# Mutating a nanobody against a phage helix-turn-helix protein

The target is a helix-turn-helix DNA binding domain protein from an unclassified Caudoviricetes phage, and the binder is a 113-residue nanobody. Every structure and binding outcome here comes from a prediction model, with nothing measured at the bench.

Target sequence: MDGCRPSCGVITGNQIRAARHLAGIDQVDLAKGSGLSVNTIRNLEAKGFGVASLRKSTIDKVREYFKSIDVFFTCDTRGYVGVCVSRRATDTPRTDTTACNRL

Starting nanobody: EVQLVESGGGVVQPGGSLRLSCVASRIGYRITSGAWYRQTPGNQRDWLATISTSGDTAYADSVKGRFTVSRDNAKNTVYLQMNSLRPEDTALYYCRDVLNGYWGQGTLVTVSS

This is the structural model for those sequences.
Amino acid sequence: MDGCRPSCGVITGNQIRAARHLAGIDQVDLAKGSGLSVNTIRNLEAKGFGVASLRKSTIDKVREYFKSIDVFFTCDTRGYVGVCVSRRATDTPRTDTTACNRL
Amino acid sequence: EVQLVESGGGVVQPGGSLRLSCVASRIGYRITSGAWYRQTPGNQRDWLATISTSGDTAYADSVKGRFTVSRDNAKNTVYLQMNSLRPEDTALYYCRDVLNGYWGQGTLVTVSS
């Protein structure tokens, strides 16, 4: 069962918090990268498992920033939600036979 | 142990251009999501631009339209093309590998008459 797919239309506050920690960035970095205030980021994350924001423009800014660092919000048809990172970004090329070459 | 190395900094007149480069020192290491930051004395590092492994980009409003982040995966290099430079762009510029958390030591850019 493939439960980790590219994002659906809404994301939760906890998904944003999880994505930020997966990326190893703080709320100030996310605010700057998304063009939102730090207070906005705090409010988004405070929604917990609730919808982070009903404003599409706000969610798009967050999603686009995370996309630019290879982090994606996921959901599936069963209602599972999560975050993931591209295998390419986390899989070092060492598992490819050329992983030890100079890059 | 990975060291990121920035290059391409220097002194340029207002309106000028510079191209910064960022490479990794370790053989076989591939830079993940590349990012550029800058820092002036007494301030925190400011995020400028990010590029994913697949080429998706994001920019801070202060540099949109003037700066372009790019990468050449065959050379394992991340670039920052800076155009229409202004005195307020004077700073120490850092490359970051975002997902692995590595930083470079920075390259100085000075924009002055």

Residues are numbered sequentially along each chain, not by an antibody scheme.

In the starting design, the nanobody's S33 in CDR1 and T50, S52, T53 and D56 in CDR2 gather around target residues K67 to D70, where a helix ends in a loop. From the framework, W47 lies against the target's K32, G33 and Y65, and D46 forms a salt bridge with that same K32. CDR3 contributes R96, V98 and L99, which meet the target's D29, I69 and A23 respectively.

Each variant is built on, and compared with, the best design so far, called the reference. Mutations are always in the nanobody.

1. L99D changes a CDR3 leucine that rests against the target's A23. The variant is likely a far poorer binder than the reference. The model cannot place it with confidence, perhaps because aspartate brings a charge to a nonpolar contact close to the target's acidic D70.

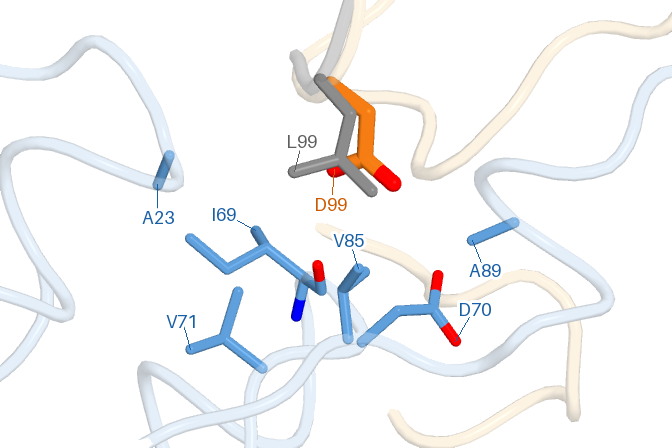
L99D laid onto the earlier pose near target A23, I69, D70 and V85, with the old side chain gray, the new one orange and target residues blue. Only one of the repeated predictions is pictured each time, with dashes for its possible hydrogen bonds; the discussion ignores those that don't recur across predictions.

2. T57S alters a CDR2 threonine that only grazes the target's S68. Next to the reference, this variant is predicted to bind about equally well. Serine grazes S68 too, so the missing methyl group seems to matter little. The reference keeps threonine.

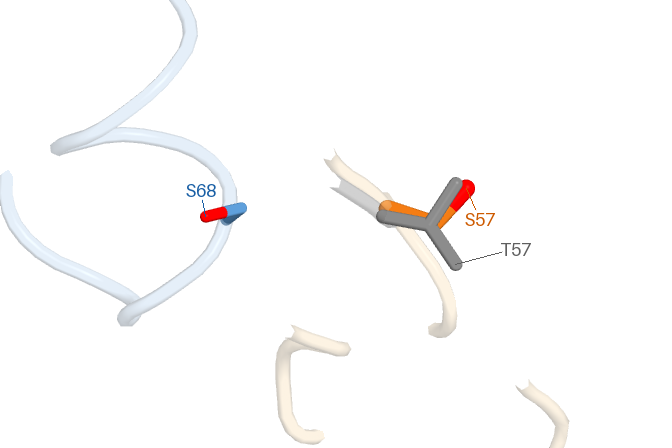
T57S beside target S68.

3. R96F replaces the CDR3 arginine that forms a salt bridge with the target's D29. The predicted outcome is a large loss. No reliable pose emerges. Phenylalanine can neither pair with a carboxylate nor donate hydrogen bonds, which probably makes it a poor match for this polar spot.

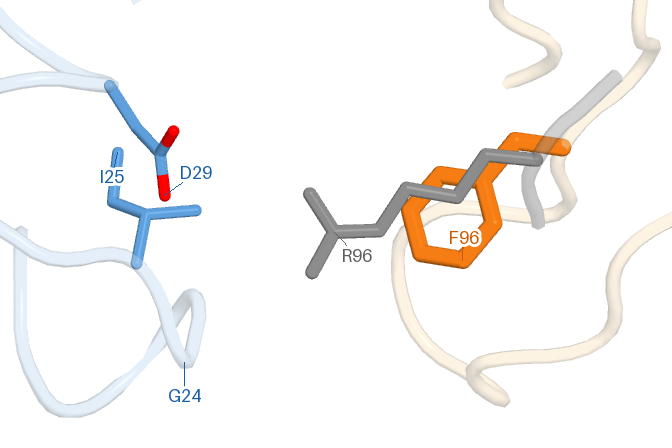
R96F with target G24, I25 and D29.

4. I27F/T50L combines a CDR1 position that has no steady target contact with a CDR2 threonine that sits against the target's S68 and I69. In the model, the nanobody now binds much less readily. Its placement is uncertain. Leucine may be too bulky or too nonpolar at 50, but the two mutations cannot be judged separately.

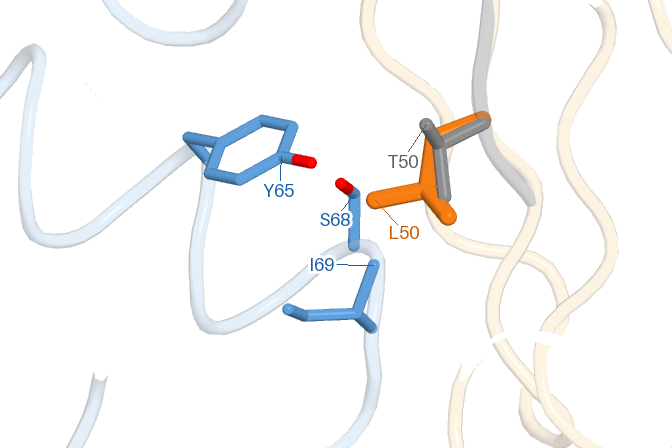
T50L laid onto the earlier pose, with target Y65, S68 and I69.

5. S33L swaps out a CDR1 serine that touches the target's I69 and hydrogen bonds to both its backbone and D70. Of the two designs, the reference is the better predicted binder by a wide margin. The variant has no dependable pose, and a plausible reason is that leucine needs more room than this spot offers.

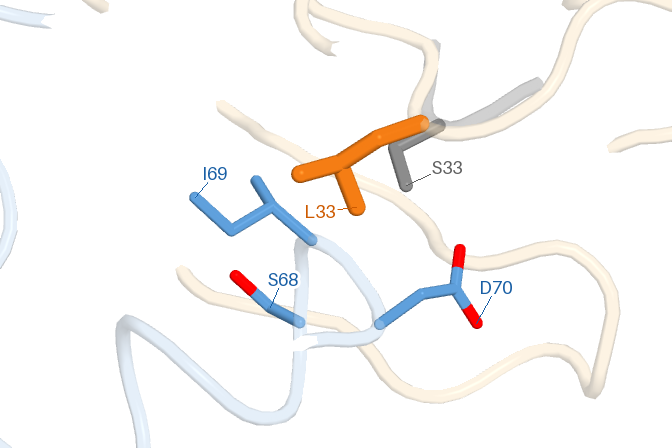
S33L laid onto the earlier pose, with target S68, I69 and D70.

6. Consider I51E, at a CDR2 isoleucine that just brushes the target's S68. Predicted affinity is sharply lowered. No convincing complex forms, and so slight a contact does not explain that. This position usually faces a nanobody's core, where a charge could disturb the support for CDR2.

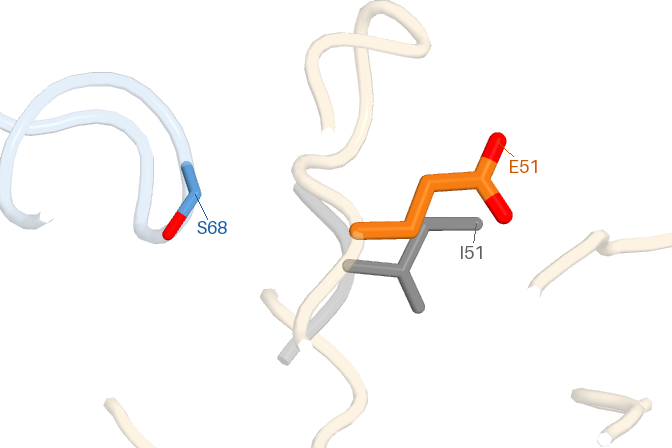
I51E near target S68.

7. S33K puts lysine in place of the serine bonded to the target's I69 backbone and D70. This is likely a much weaker binder than the reference. Lysine could in principle pair with D70, yet the model finds no trustworthy pose. As with leucine, size is the suspected problem.

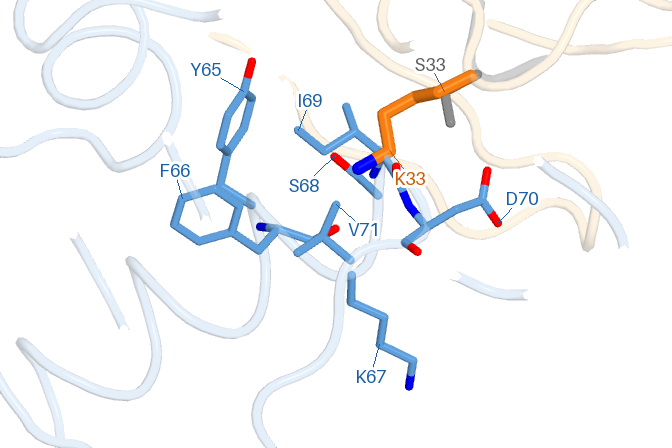
S33K laid onto the earlier pose, with target residues Y65 through V71.

8. T50N changes the CDR2 threonine lying against the target's S68 and I69. Next to the reference, the variant is predicted to bind better. Asparagine keeps both contacts and adds hydrogen bonds to the target's Y65 and S68. Its amide, able to both donate and accept, seems well suited to these hydroxyl-bearing residues. T50N becomes the reference.

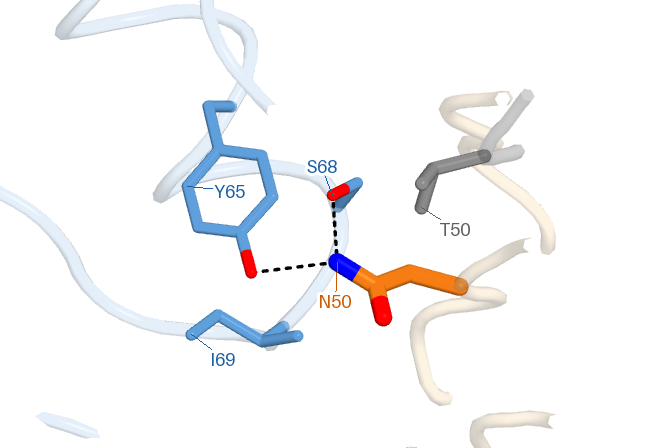
T50N with target Y65, S68 and I69.

9. L99H replaces the CDR3 leucine, which in the current reference leans on the target's V85. The computed outcome is a gain. Histidine still touches V85, hydrogen bonds to the target's I69 backbone, and meets the target's R87 through both packing and a backbone hydrogen bond. Elsewhere, the nanobody's T53 loses touch with target A89. The ring probably helps by offering packing and polarity without aspartate's negative charge. L99H joins T50N in the reference.

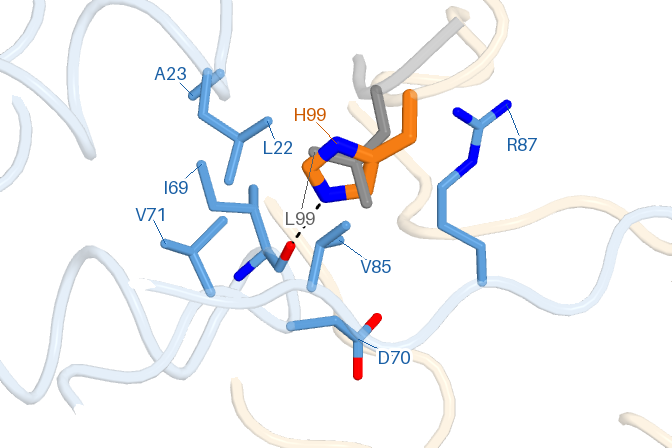
L99H among target residues including A23, I69, V85 and R87.

10. I31Y/S33E changes two CDR1 residues: an isoleucine that skims the target's R88, and the serine bonded to the target's I69 and D70. The nanobody is now expected to bind far less readily. The model settles on no clear pose. Glutamate is another larger residue at 33 and brings like charge toward D70, though the tyrosine may share the blame.

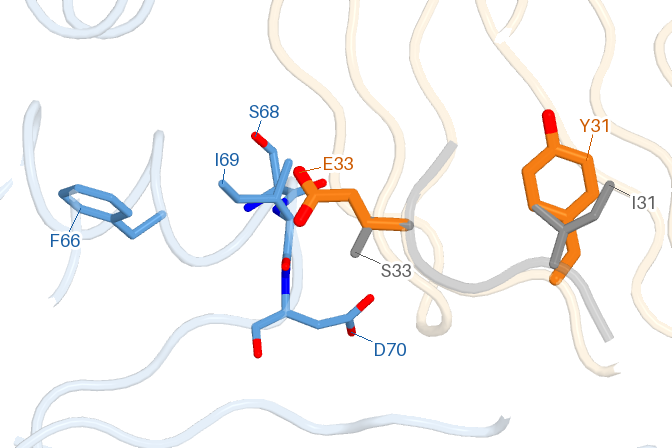
I31Y/S33E laid onto the earlier pose, with target F66, S68, I69 and D70.

11. D56Q alters a CDR2 aspartate that now both touches the target's K67 and forms a salt bridge with it. Of the two designs, the predictions strongly favor the reference. Glutamine still touches K67, but the salt bridge is gone and the pose shifts. The nanobody's T53 picks up the target's R88 backbone and A89, apparently too little to make up for the charge pair.

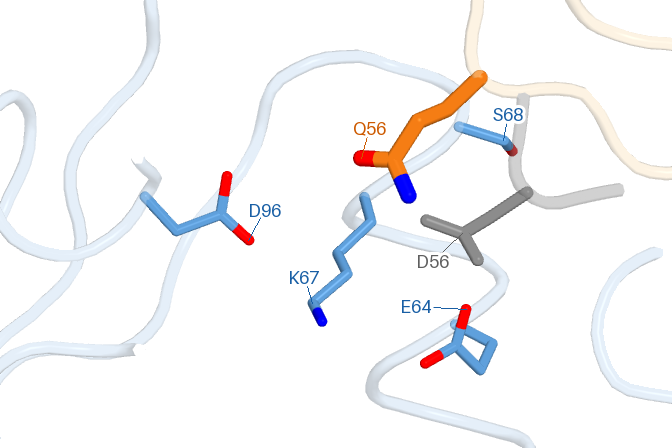
D56Q with target E64, K67, S68 and D96.

12. S52A/A58V mutates two CDR2 residues. S52 lies against the target's S68 and shares a backbone-to-backbone hydrogen bond with it, while A58 is at the fringe of the target's G33, Y65 and S68. Relative to the reference, modelled affinity is lowered. A52 keeps serine's contacts and V58 presses on Y65 and S68, so the contacts do not account for the drop, and neither mutation can be singled out.

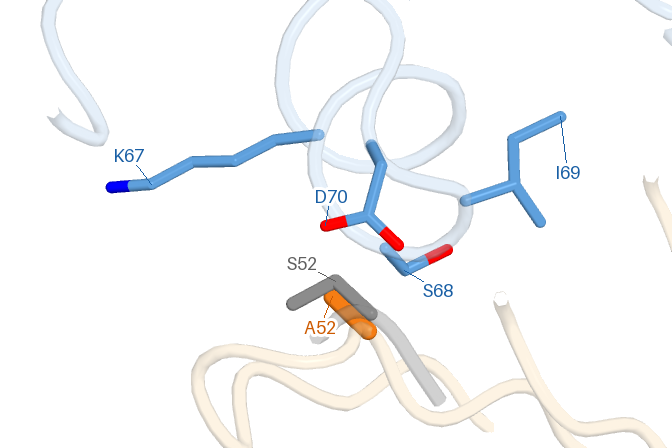
S52A with target K67, S68, I69 and D70.

13. N50M replaces the asparagine that hydrogen bonds to the target's S68 and nestles against S68 and I69. The variant is likely a far poorer binder than the reference. It cannot be docked with confidence. Methionine is longer and lacks the amide, in a place that seems to prefer compact polar side chains.

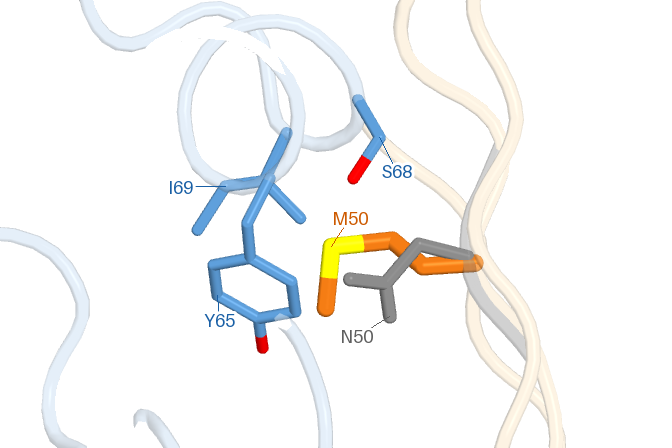
N50M laid onto the earlier pose, with target Y65, S68 and I69.

14. N50D turns that same asparagine, next to the target's S68 and I69, into aspartate. Compared with the reference, the variant is predicted to bind much worse. Again the pose is uncertain. With size nearly unchanged, the likely cost is burying a charge and giving up a hydrogen bond donor.

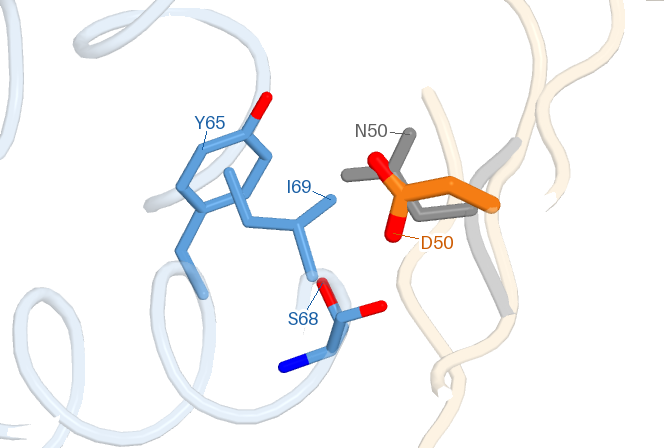
N50D laid onto the earlier pose, with target Y65, S68 and I69.

15. D56L substitutes leucine for the aspartate paired with the target's K67. The predicted outcome is a loss, though a smaller one than with glutamine. Leucine touches K67, the pose moves, and the nanobody's T53 reaches the target's R88 and A89. Both neutral replacements keep contact with the lysine and still fall behind, which suggests that the charge matters.

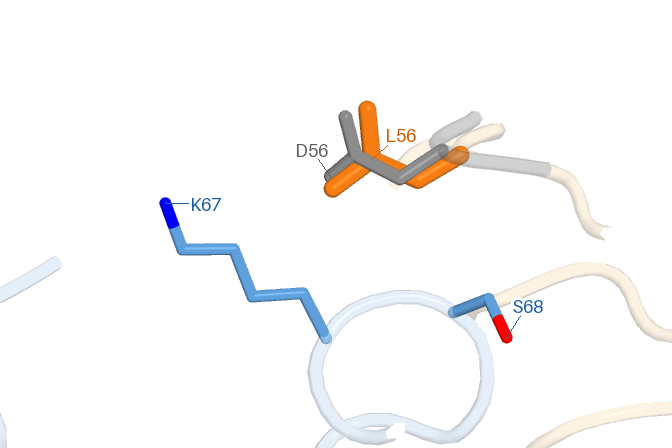
D56L with target K67 and S68.

16. N100E changes a CDR3 asparagine that hydrogen bonds to the target's R87. In the model, the nanobody binds about as before. Glutamate forms a salt bridge with R87, while the one between the nanobody's D46 and target K32 disappears. The two effects may cancel, and the reference keeps asparagine.

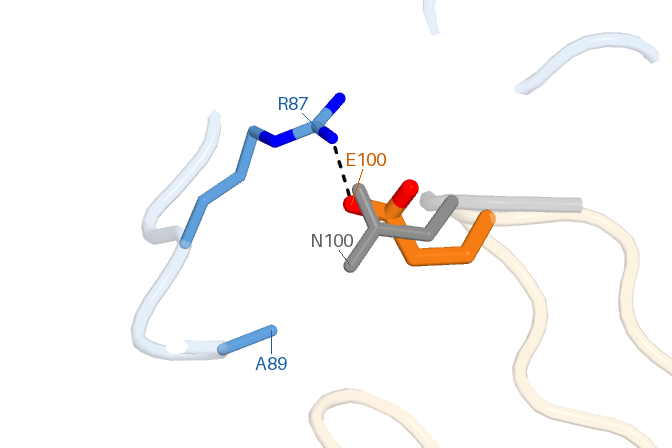
N100E with target R87 and A89.

17. R30T/N100Y alters a CDR1 arginine resting on the target's T90, along with the asparagine bonded to the target's R87. The better predicted binder of the two designs is the reference. T30 has no steady contact, Y100 only brushes R87, and the bridge from the nanobody's D46 to target K32 is lost. These losses may add up, but their shares are unknown.

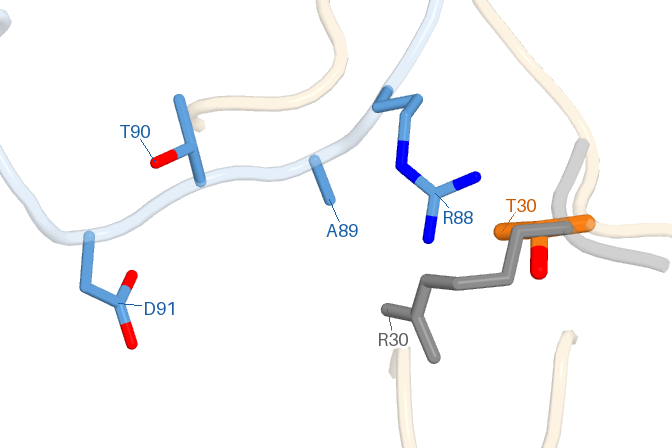
R30T with target R88, A89, T90 and D91.

18. Consider R30Y/D56Q, which replaces the arginine on the target's T90 and the aspartate paired with the target's K67. Computed affinity is greatly lowered. Y30 just reaches the target's R88, and Q56 makes only glancing contact with the target's E64, K67 and S68, although the nanobody's H99 gains target A23. D56Q alone already brings a large predicted loss, so it could explain this one too.

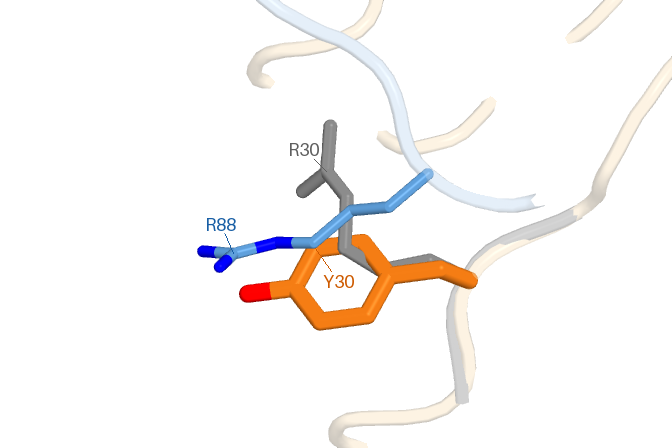
R30Y near target R88, with the old binder laid onto the new pose.

19. S33A/V98I changes the CDR1 serine bonded to the target's I69 backbone and D70, plus a CDR3 valine that touches I69. The variant is likely a better binder than the reference. A33 gives up the hydrogen bonds but stays against I69, and I98 now meets the target's A23. The nanobody's W47 gains target D29, its R96 bonds to the target's G24 backbone, and its H99 also reaches A23. Small size thus seems to matter more at 33 than a hydroxyl, though neither mutation can claim the gain alone. Both are kept.

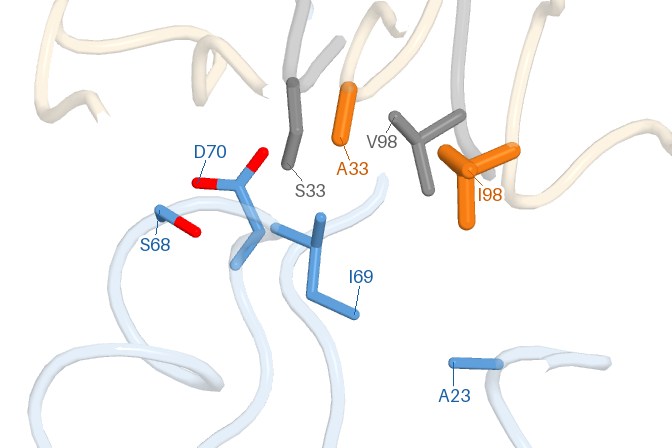
S33A/V98I with target A23, S68, I69 and D70.

The best design overall is S33A/T50N/V98I/L99H. It is predicted to bind far better than the start, with moderate confidence in the modelled interface.

Final nanobody: EVQLVESGGGVVQPGGSLRLSCVASRIGYRITAGAWYRQTPGNQRDWLANISTSGDTAYADSVKGRFTVSRDNAKNTVYLQMNSLRPEDTALYYCRDIHNGYWGQGTLVTVSS

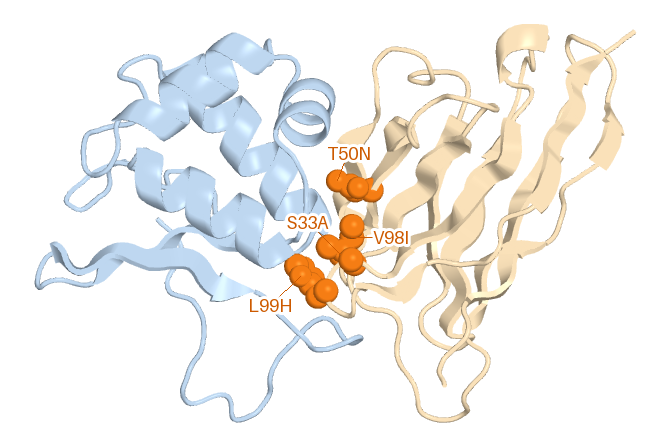
The whole final complex, with the target pale blue, the nanobody pale orange and side chains that differ from the start as orange spheres.

So what does this target want? The predictions favor a close fit around its Y65 to D70 stretch. On the nanobody, that means a small residue at 33, alanine or serine, and a compact, neutral, polar one at 50, where asparagine bonds to target Y65 and S68. S52 and T53 hydrogen bond to target S68 and D70. Aspartate is preferred at 56, facing target K67, even though the final model shows contact there without a salt bridge.

In CDR3, the predictions favor histidine at 99, touching target A23 and V85 and bonding to the I69 backbone, alongside a branched nonpolar residue at 98. Arginine is worth keeping at 96, where it ends up bonded to the target's G24 backbone. Framework D46 and W47 cover the patch around target K32 throughout the start and final models, but are never mutated.

The changes to avoid, as predicted, are larger side chains at 33, methionine or aspartate at 50, a negative charge at 51 or 99, phenylalanine at 96 and neutral replacements at 56. Serine at 57 and glutamate at 100 appear tolerated, with no clear benefit.